# Design review: a minibinder against an oak pentatricopeptide repeat protein

The target was a pentatricopeptide repeat-containing protein from Quercus, possibly a single domain of it.

Target sequence: MEKKGYQPDAITCGTLLNFLCKIGETGVAIRLLRKLEKENFELNVVLYNTVIDSLCKDRLVNDALNLLSEMMSKGIQPDLVTYNSLVQGLCNFGRGREAATLLNEMEQRKVMPDVQTFNILVDTLCKEGRLTEAKEVFRVMI

Starting binder: SEEMRILGDFLQAVGAKAPDATYARIDERLMRLLARLERAYPDQGGDPGPERAMNFTRAAIRLLRVYREVIAQ

Backbone model:
């Protein structure tokens, strides 16, 4: 019986991608992820989340946002983990308005923010003295 | 299991930024393991354990070869 290319499961691919990210080889991890896409490996949100989180931590938030667009174009829906990583990355680098825009996108896609999402935003905006904006984000979530 | 030990060696080589010759040897080890599994279980009918091991080994070979292409450019 012929298997579809005898592809490793998402856990095995995720192990290698996560290892590359942990050793600081995020660039290799991105190239590997894109090569796996091209080879028609079965990809899921977890693989994208791994690389997105690493990009956010490496101060490459624009690349993480591009990868968000790529995963959606491939029919892989972002989940709460996806958005929490991006919101944290945007907030860490002073891009709070873009984080608020992402919350609106989350609502439109029916991915409801959770307590972790709220804590990221409130903590960041409070640290920056932007209490009015923190209250506005809270009102949109309710 | 032997396939998991070879995967561990692969990850160790990745962390050490080993030259391609190391990955070529790992490829050969996986290919030899697959050949042994296929000879031992030539008809996979109804026996899920050997089939799973062979499929995992085939998948590991493919992942290794994709990685080799990525680091080559």
């Amino acid at each position: 019986m012929e298997k579809k290319g005898y592809q490793p499961d998402a856990i095995t691919c995720g192990t290698l991608l996560n290892f590359l990210c942990k050793i600081g080889e995020t660039g290799v991890a991105i190239r590997l992820l894109r090569k796996l896409e091209k080879e028609n490996f079965e990809l899921n949100v977890v693989l994208y989340n791994t690389v997105i989180d690493s990009l956010c931590k490496d101060r490459l938030v624009n690349d993480a946002l591009n990868l968000l667009s790529e995963m959606m174009s491939k029919g892989i829906q972002p989940d709460l983990v996806t958005y929490n990583s991006l919101v944290q990355g945007l907030c860490n680098f002073g891009r709070g308005r873009e984080a608020a825009t992402l919350l609106n996108e989350m609502e439109q896609r029916k991915v409801m923010p959770d307590v972790q999402t709220f804590n990221i935003l409130v903590d960041t905006l409070c640290k920056e003295g932007r209490l009015t904006e923190a209250k506005e984000v809270f009102r949109v979530m309710i | 299991s032997e396939e998991m030990r070879i995967l561990g060696d692969f990850l160790q080589a990745v962390g050490a930024k080993a030259p391609d010759a190391t990955y070529a040897r790992i490829d050969e080890r996986l290919m030899r393991l697959l050949a042994r599994l296929e000879r031992a279980y030539p008809d996979q009918g109804g026996d899920p354990g050997p089939e799973r091991a062979m499929n995992f080994t085939r998948a590991a070979i493919r992942l290794l070869r994709v990685y080799r292409e990525v680091i080559a450019q």

All structures and effects on binding described here were computed predictions, and none was measured.

## 1. E69D

The first candidate shortened Glu69 in the binder's third helix. The glutamate had packed against target Lys35 and formed a salt bridge with it, while lying near the like-charged target Glu39.

Scoring E69D suggested much poorer binding than the parent, the starting design. No reliable pose emerged. Aspartate keeps the charge but is one methylene shorter, so reach may have mattered for pairing with Lys35.

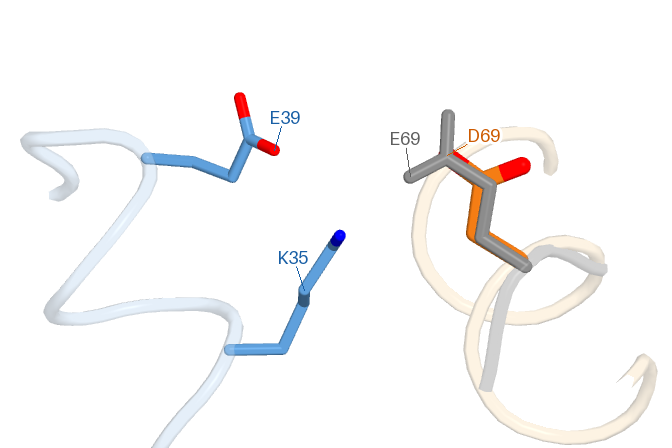
E69D is shown with target Lys35 and Glu39, with the old side chain gray, the new one orange and target residues blue. The close-ups each come from a single predicted structure, whose polar contacts are dashed; a bond that most other predictions lack is treated as absent in the text.

## 2. E28Q/N55E

Binder Glu28, in the second helix, had no consistent target contact. Asn55, in the third, only grazed target Lys3 and Tyr6.

The binder with E28Q/N55E was predicted to underperform the parent by a wide margin, and its placement was uncertain. The sparse original contacts did not explain this, and neither mutation could be blamed individually.

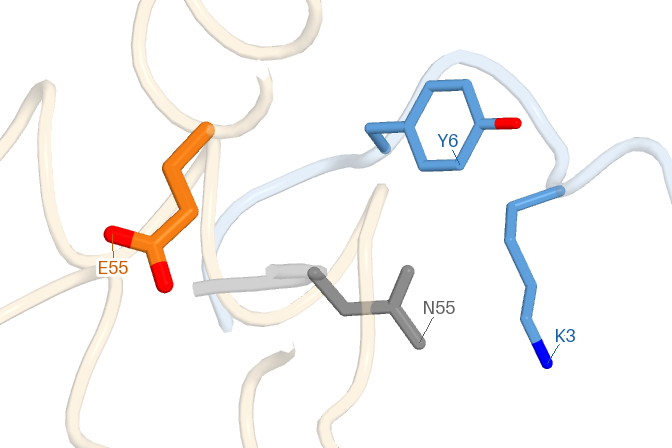
N55E is overlaid on the parent's pose beside target Lys3 and Tyr6.

## 3. V14D

This mutation introduced a charge at binder Val14, in the first helix, which had packed against target Phe19.

Carrying V14D, the modelled complex appeared far less stable than the parent and had no dependable geometry. A carboxylate pressed against a hydrophobic surface gives up water without gaining a partner, which probably made it a poor replacement.

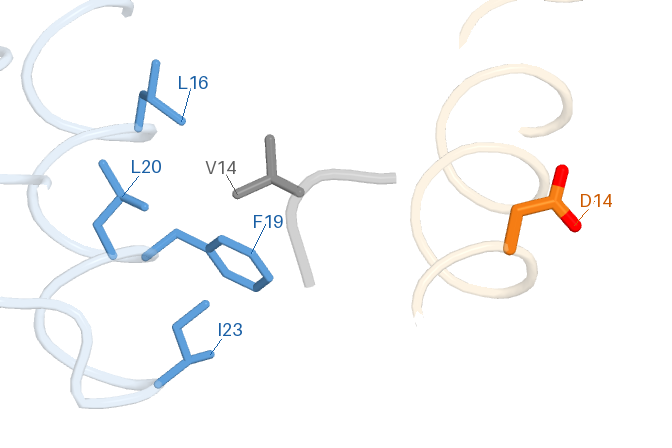
V14D is overlaid on the parent's pose among target Leu16, Phe19, Leu20 and Ile23.

## 4. R62S/L63H

Two neighbors in the binder's third helix changed together. Arg62 had made a salt bridge and a hydrogen bond to the backbone of target Glu39, and had rested on Phe41. Leu63 had packed against target Pro8 and Leu16.

Scoring R62S/L63H suggested much weaker binding, with no convincing docked arrangement. Serine lacks arginine's reach and charge, and histidine is more polar than leucine. Either change could have been responsible.

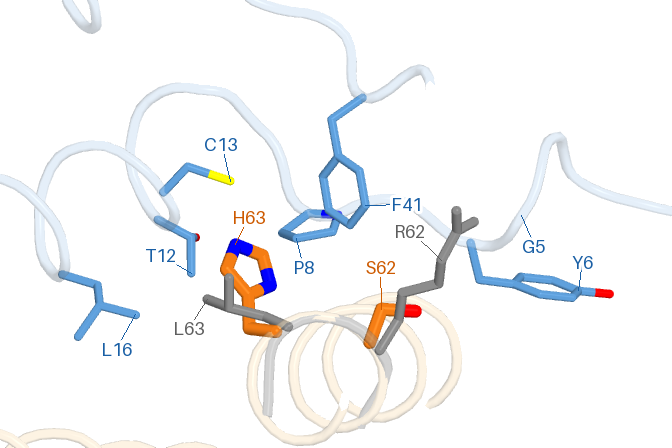
R62S/L63H is overlaid on the parent's pose near target Pro8, Thr12, Cys13, Leu16 and Phe41.

## 5. L63W

Binder Leu63, the residue against target Pro8 and Leu16, was replaced on its own by tryptophan.

The binder with L63W was predicted to underperform the parent. Trp63 packed against target Thr12, Cys13, Leu32 and Leu36 instead. Binder Ala59 shifted from target Pro8 to Asp9, while binder Leu11 gained target Phe19 and Val66 gained Leu32. The large ring apparently rearranged the interface, and its new contacts did not add up to a better fit.

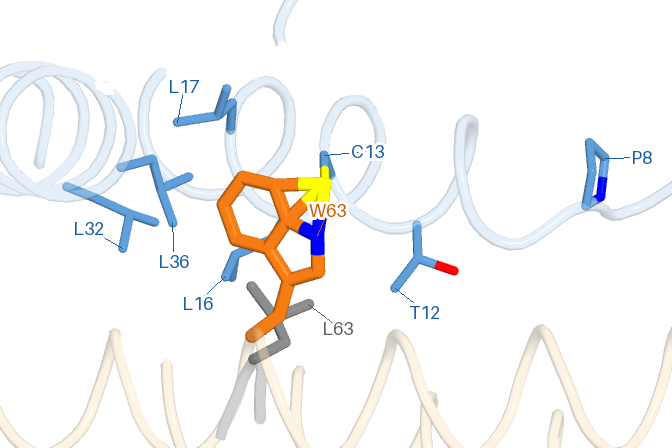
L63W is shown among target residues including Pro8, Thr12, Cys13, Leu16, Leu32 and Leu36.

## 6. N55Y

This candidate put an aromatic ring at binder Asn55, which had lightly brushed target Lys3 and Tyr6.

Carrying N55Y, the predicted complex appeared much less stable than the parent, and no trustworthy pose was found. Both candidates that altered Asn55 had thus fared badly. The position may have had little room for longer side chains, although its faint contacts did not establish a cause.

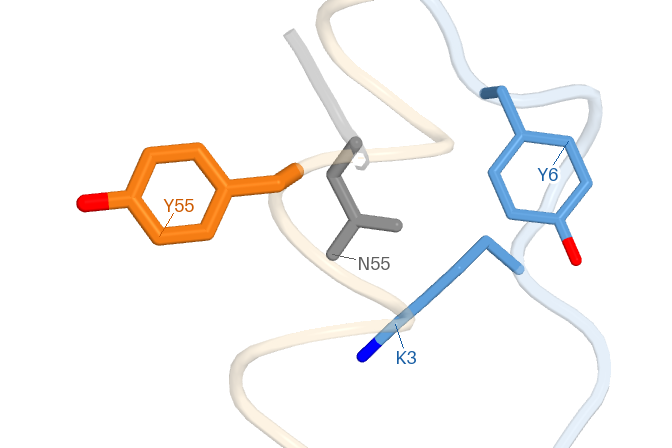
N55Y is overlaid on the parent's pose next to target Lys3 and Tyr6.

## 7. L7F/G49D

Binder Leu7 lay in the first helix and Gly49 at the beginning of the third. Neither had touched the target consistently.

Scoring L7F/G49D suggested better binding, and this candidate became the parent. Phe7 reached target Thr12, while Asp49 stayed clear of the target. Binder Leu63 added a contact with target Cys13, and Tyr67 added one with Leu16. The ring may have extended the packed surface, and aspartate may have stabilized the helix's amino end, but their contributions could not be separated.

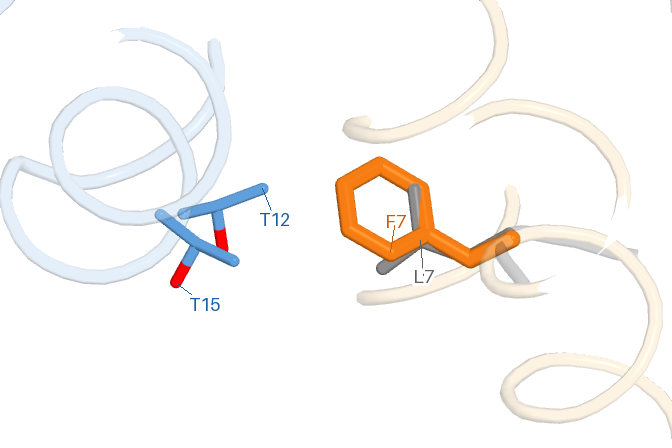
L7F is shown with target Thr12 and Thr15.

## 8. I61R/R62K

In the new parent's third helix, Ile61 made no lasting target contact. Arg62 packed against target Pro8 and Phe41 and formed a salt bridge with Glu39.

The binder with I61R/R62K was predicted to fall far short of the parent and could not be placed reliably. Lysine retained the charge but lacked arginine's flat, hydrogen-bonding head, while a new charge at 61 may have disturbed the binder's own packing.

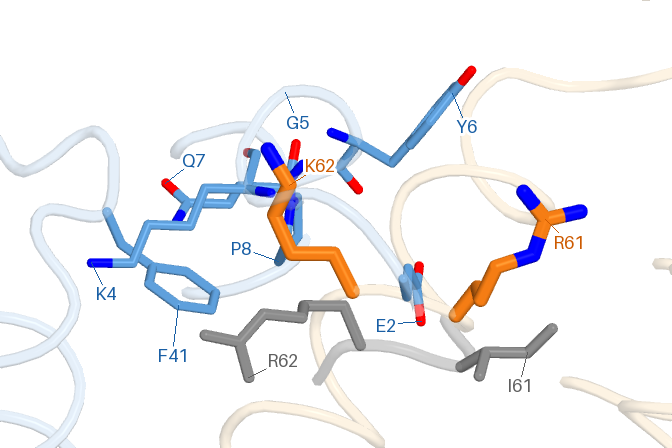
I61R/R62K is overlaid on the parent's pose near target Glu2, Tyr6, Pro8 and Phe41.

## 9. L64A

This mutation trimmed binder Leu64, a third-helix residue without a persistent target contact.

Carrying L64A, the modelled complex appeared far less stable than the parent, and its arrangement was unresolved. No direct contact accounted for the drop. Leucine may have supported the helical bundle that held the contacting residues in place.

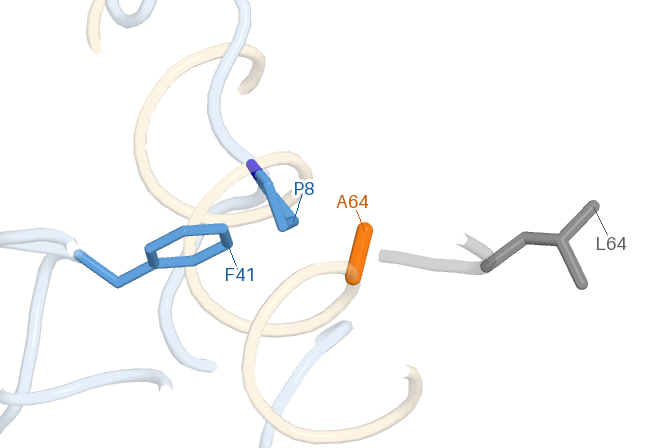
L64A is overlaid on the parent's pose with target Pro8 and Phe41.

## 10. P42V

Binder Pro42 sat in the loop between the second and third helices, away from the target.

Scoring P42V suggested much poorer binding, and the candidate had no well-defined pose. Any effect was presumably indirect. Proline restricts the backbone, so replacing it may have loosened the loop that positioned the third helix.

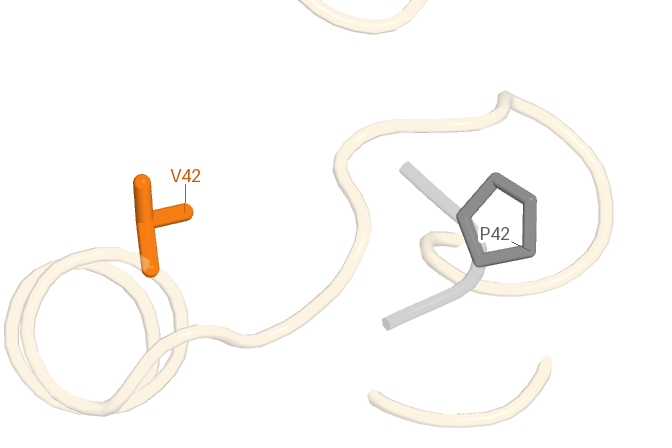
P42V is overlaid on the parent's pose, with no target residue near enough to draw.

## 11. F10I

Binder Phe10, in the first helix, had packed against target Leu16. This candidate exchanged it for isoleucine.

The binder with F10I was predicted to do much worse than the parent, with no credible placement on the target. Hydrophobicity alone seemed insufficient. The smaller, beta-branched side chain probably could not fill the space the ring had occupied.

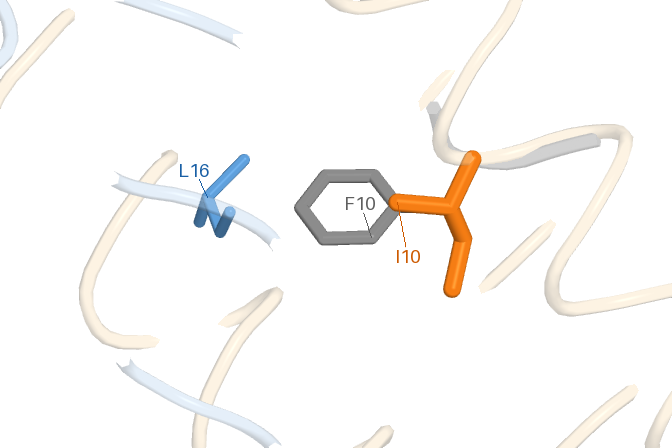
F10I is overlaid on the parent's pose beside target Leu16.

## 12. V14I/R58Y

In this parent, binder Val14 nestled against target Leu16, Phe19 and Leu20. Arg58, in the third helix, lay against target Tyr6.

Carrying V14I/R58Y, the computed complex appeared much less stable than the parent and lacked a reliable pose. Isoleucine's extra carbon may have crowded a snug site, or tyrosine may have been a poor substitute for the flexible, charged arginine. The pair did not distinguish these explanations.

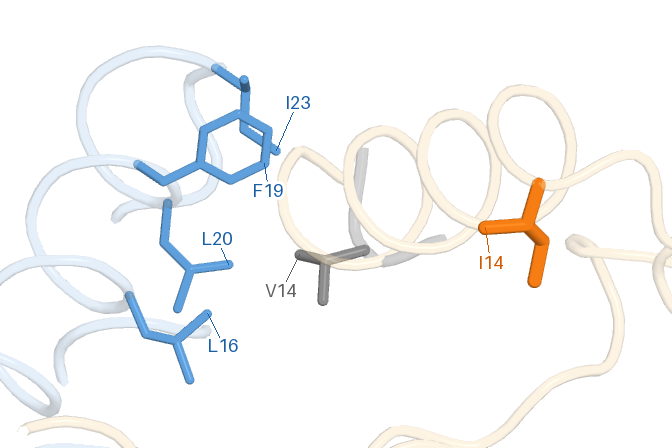
V14I is overlaid on the parent's pose among target Leu16, Phe19, Leu20 and Ile23.

## 13. L11I/I71Y

Binder Leu11, in the first helix, had packed against target Leu16. Ile71, near the end of the third, had only skimmed target Val28 and Arg31.

Scoring L11I/I71Y suggested far weaker binding, and the docking was uncertain. Moving the branch point closer to the backbone at 11 may have spoiled the fit against Leu16, though the bulkier residue at 71 could also have been the cause.

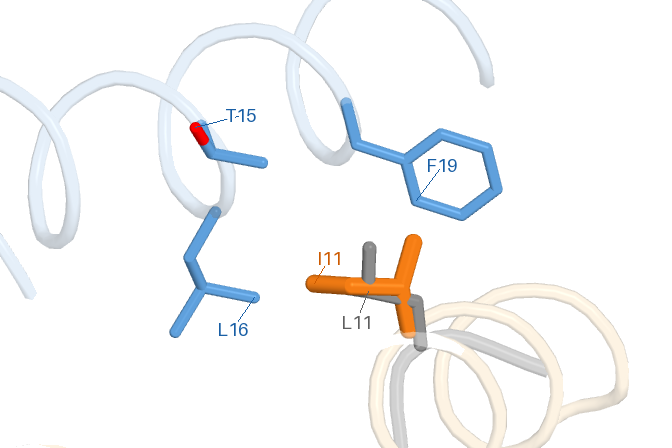
L11I is shown with target Thr15, Leu16 and Phe19.

## 14. P50I

Binder Pro50, early in the third helix, had no regular contact with the target. This mutation made it isoleucine.

The binder with P50I was predicted to outbind the parent and took its place. Ile50 did not engage the target either. However, binder Phe56 now packed against target Thr12, Arg62 regained its hydrogen bond to the backbone of target Glu39, and Arg58 left target Tyr6. Removing proline's constraint may have let the helix settle into a better position.

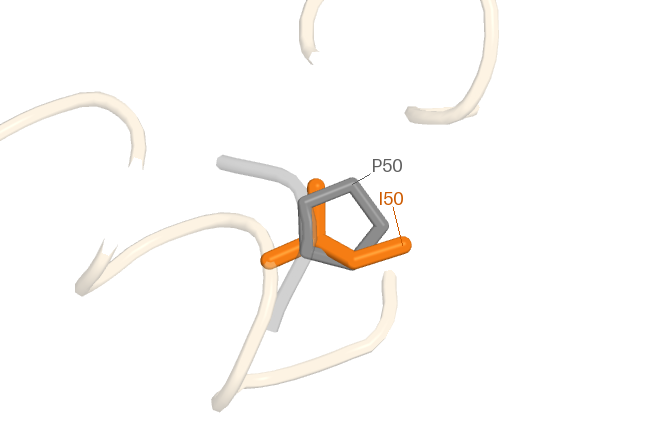
P50I is shown with no target residue close enough to appear.

## 15. F7L/F56M

This candidate replaced two binder rings. Phe7 had packed against target Thr12 and Thr15, and Phe56, in the third helix, against Thr12.

Carrying F7L/F56M, the predicted complex appeared about as stable as the parent, which was retained. Leu7 only grazed Thr12, but Met56 reached target Pro8 and Ile11, and binder Leu11 picked up target Thr15. The new packing may have offset what was lost, or the rings may have contributed little. Phe7 was therefore not indispensable in this setting.

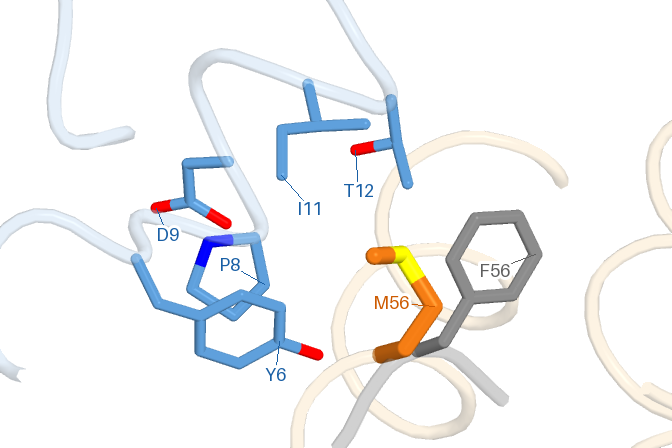
F56M is shown with target Tyr6, Pro8, Asp9, Ile11 and Thr12.

## 16. R62K

Here lysine alone replaced binder Arg62, which had hydrogen-bonded to the backbone of target Glu39 and packed against Phe41.

Scoring R62K suggested poorer binding, so the parent stood. Lys62 kept Phe41 and touched target Tyr6 but lost the hydrogen bond. Binder Asn55 gained target Gly5, while Leu11 lost target Phe19 and Phe56 lost Thr12. Arginine's guanidinium group probably anchored the helix in a way that positive charge alone could not.

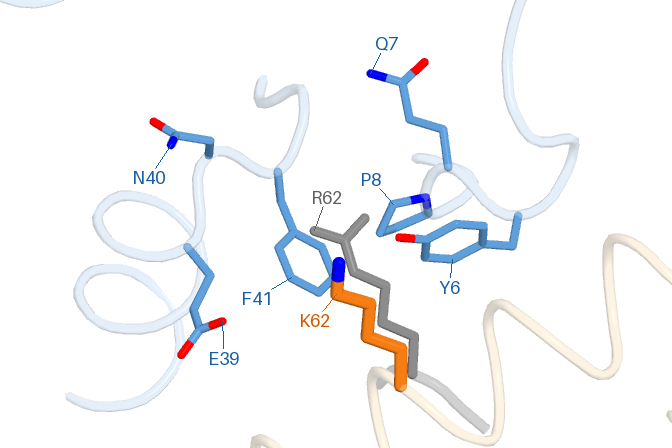
R62K is shown near target Tyr6, Pro8, Glu39 and Phe41.

## Final design

The best design carried L7F/G49D/P50I. Its interface was confidently modelled, and it was predicted to bind far better than the starting design.

Final binder: SEEMRIFGDFLQAVGAKAPDATYARIDERLMRLLARLERAYPDQGGDPDIERAMNFTRAAIRLLRVYREVIAQ

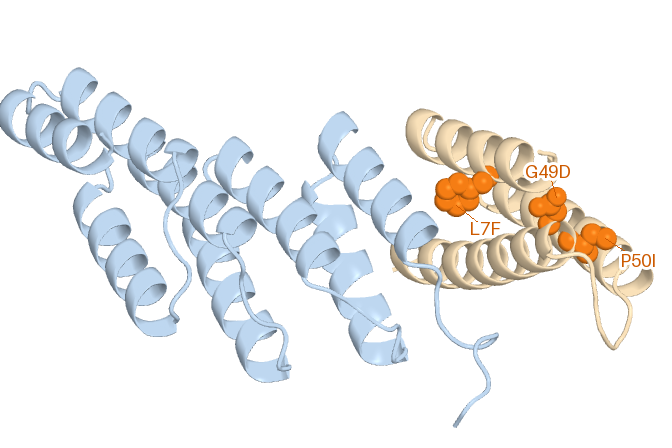
The final complex is shown with the target pale blue, the binder pale orange and the side chains that differ from the start as orange spheres.

## What the target wanted from a binder

The predictions favored closely fitted nonpolar packing around target Leu16, supplied by binder Phe10, Leu11, Val14, Leu63 and Tyr67 and extending to target Phe19 and Leu20. They preferred a ring at 10, an uncharged residue such as valine at 14, and leucine over tryptophan at 63. The patch around target Thr12 seemed more tolerant, accepting either two phenylalanines or leucine and methionine at binder positions 7 and 56.

Along the third helix, the predictions favored arginine at 62, against the target's Glu39 backbone and Phe41, and glutamate at 69 to reach target Lys35. Binder Val66 and Val70 packed around that lysine, and Lys17 paired with target Glu25, though these three were never varied.

Away from the interface, the predictions favored isoleucine over proline at binder position 50 and keeping Pro42 and Leu64. They argued against replacing the peripheral Asn55 with tyrosine, putting charge on the hydrophobic patch, or assuming that substitutions as conservative as E69D and R62K would be harmless.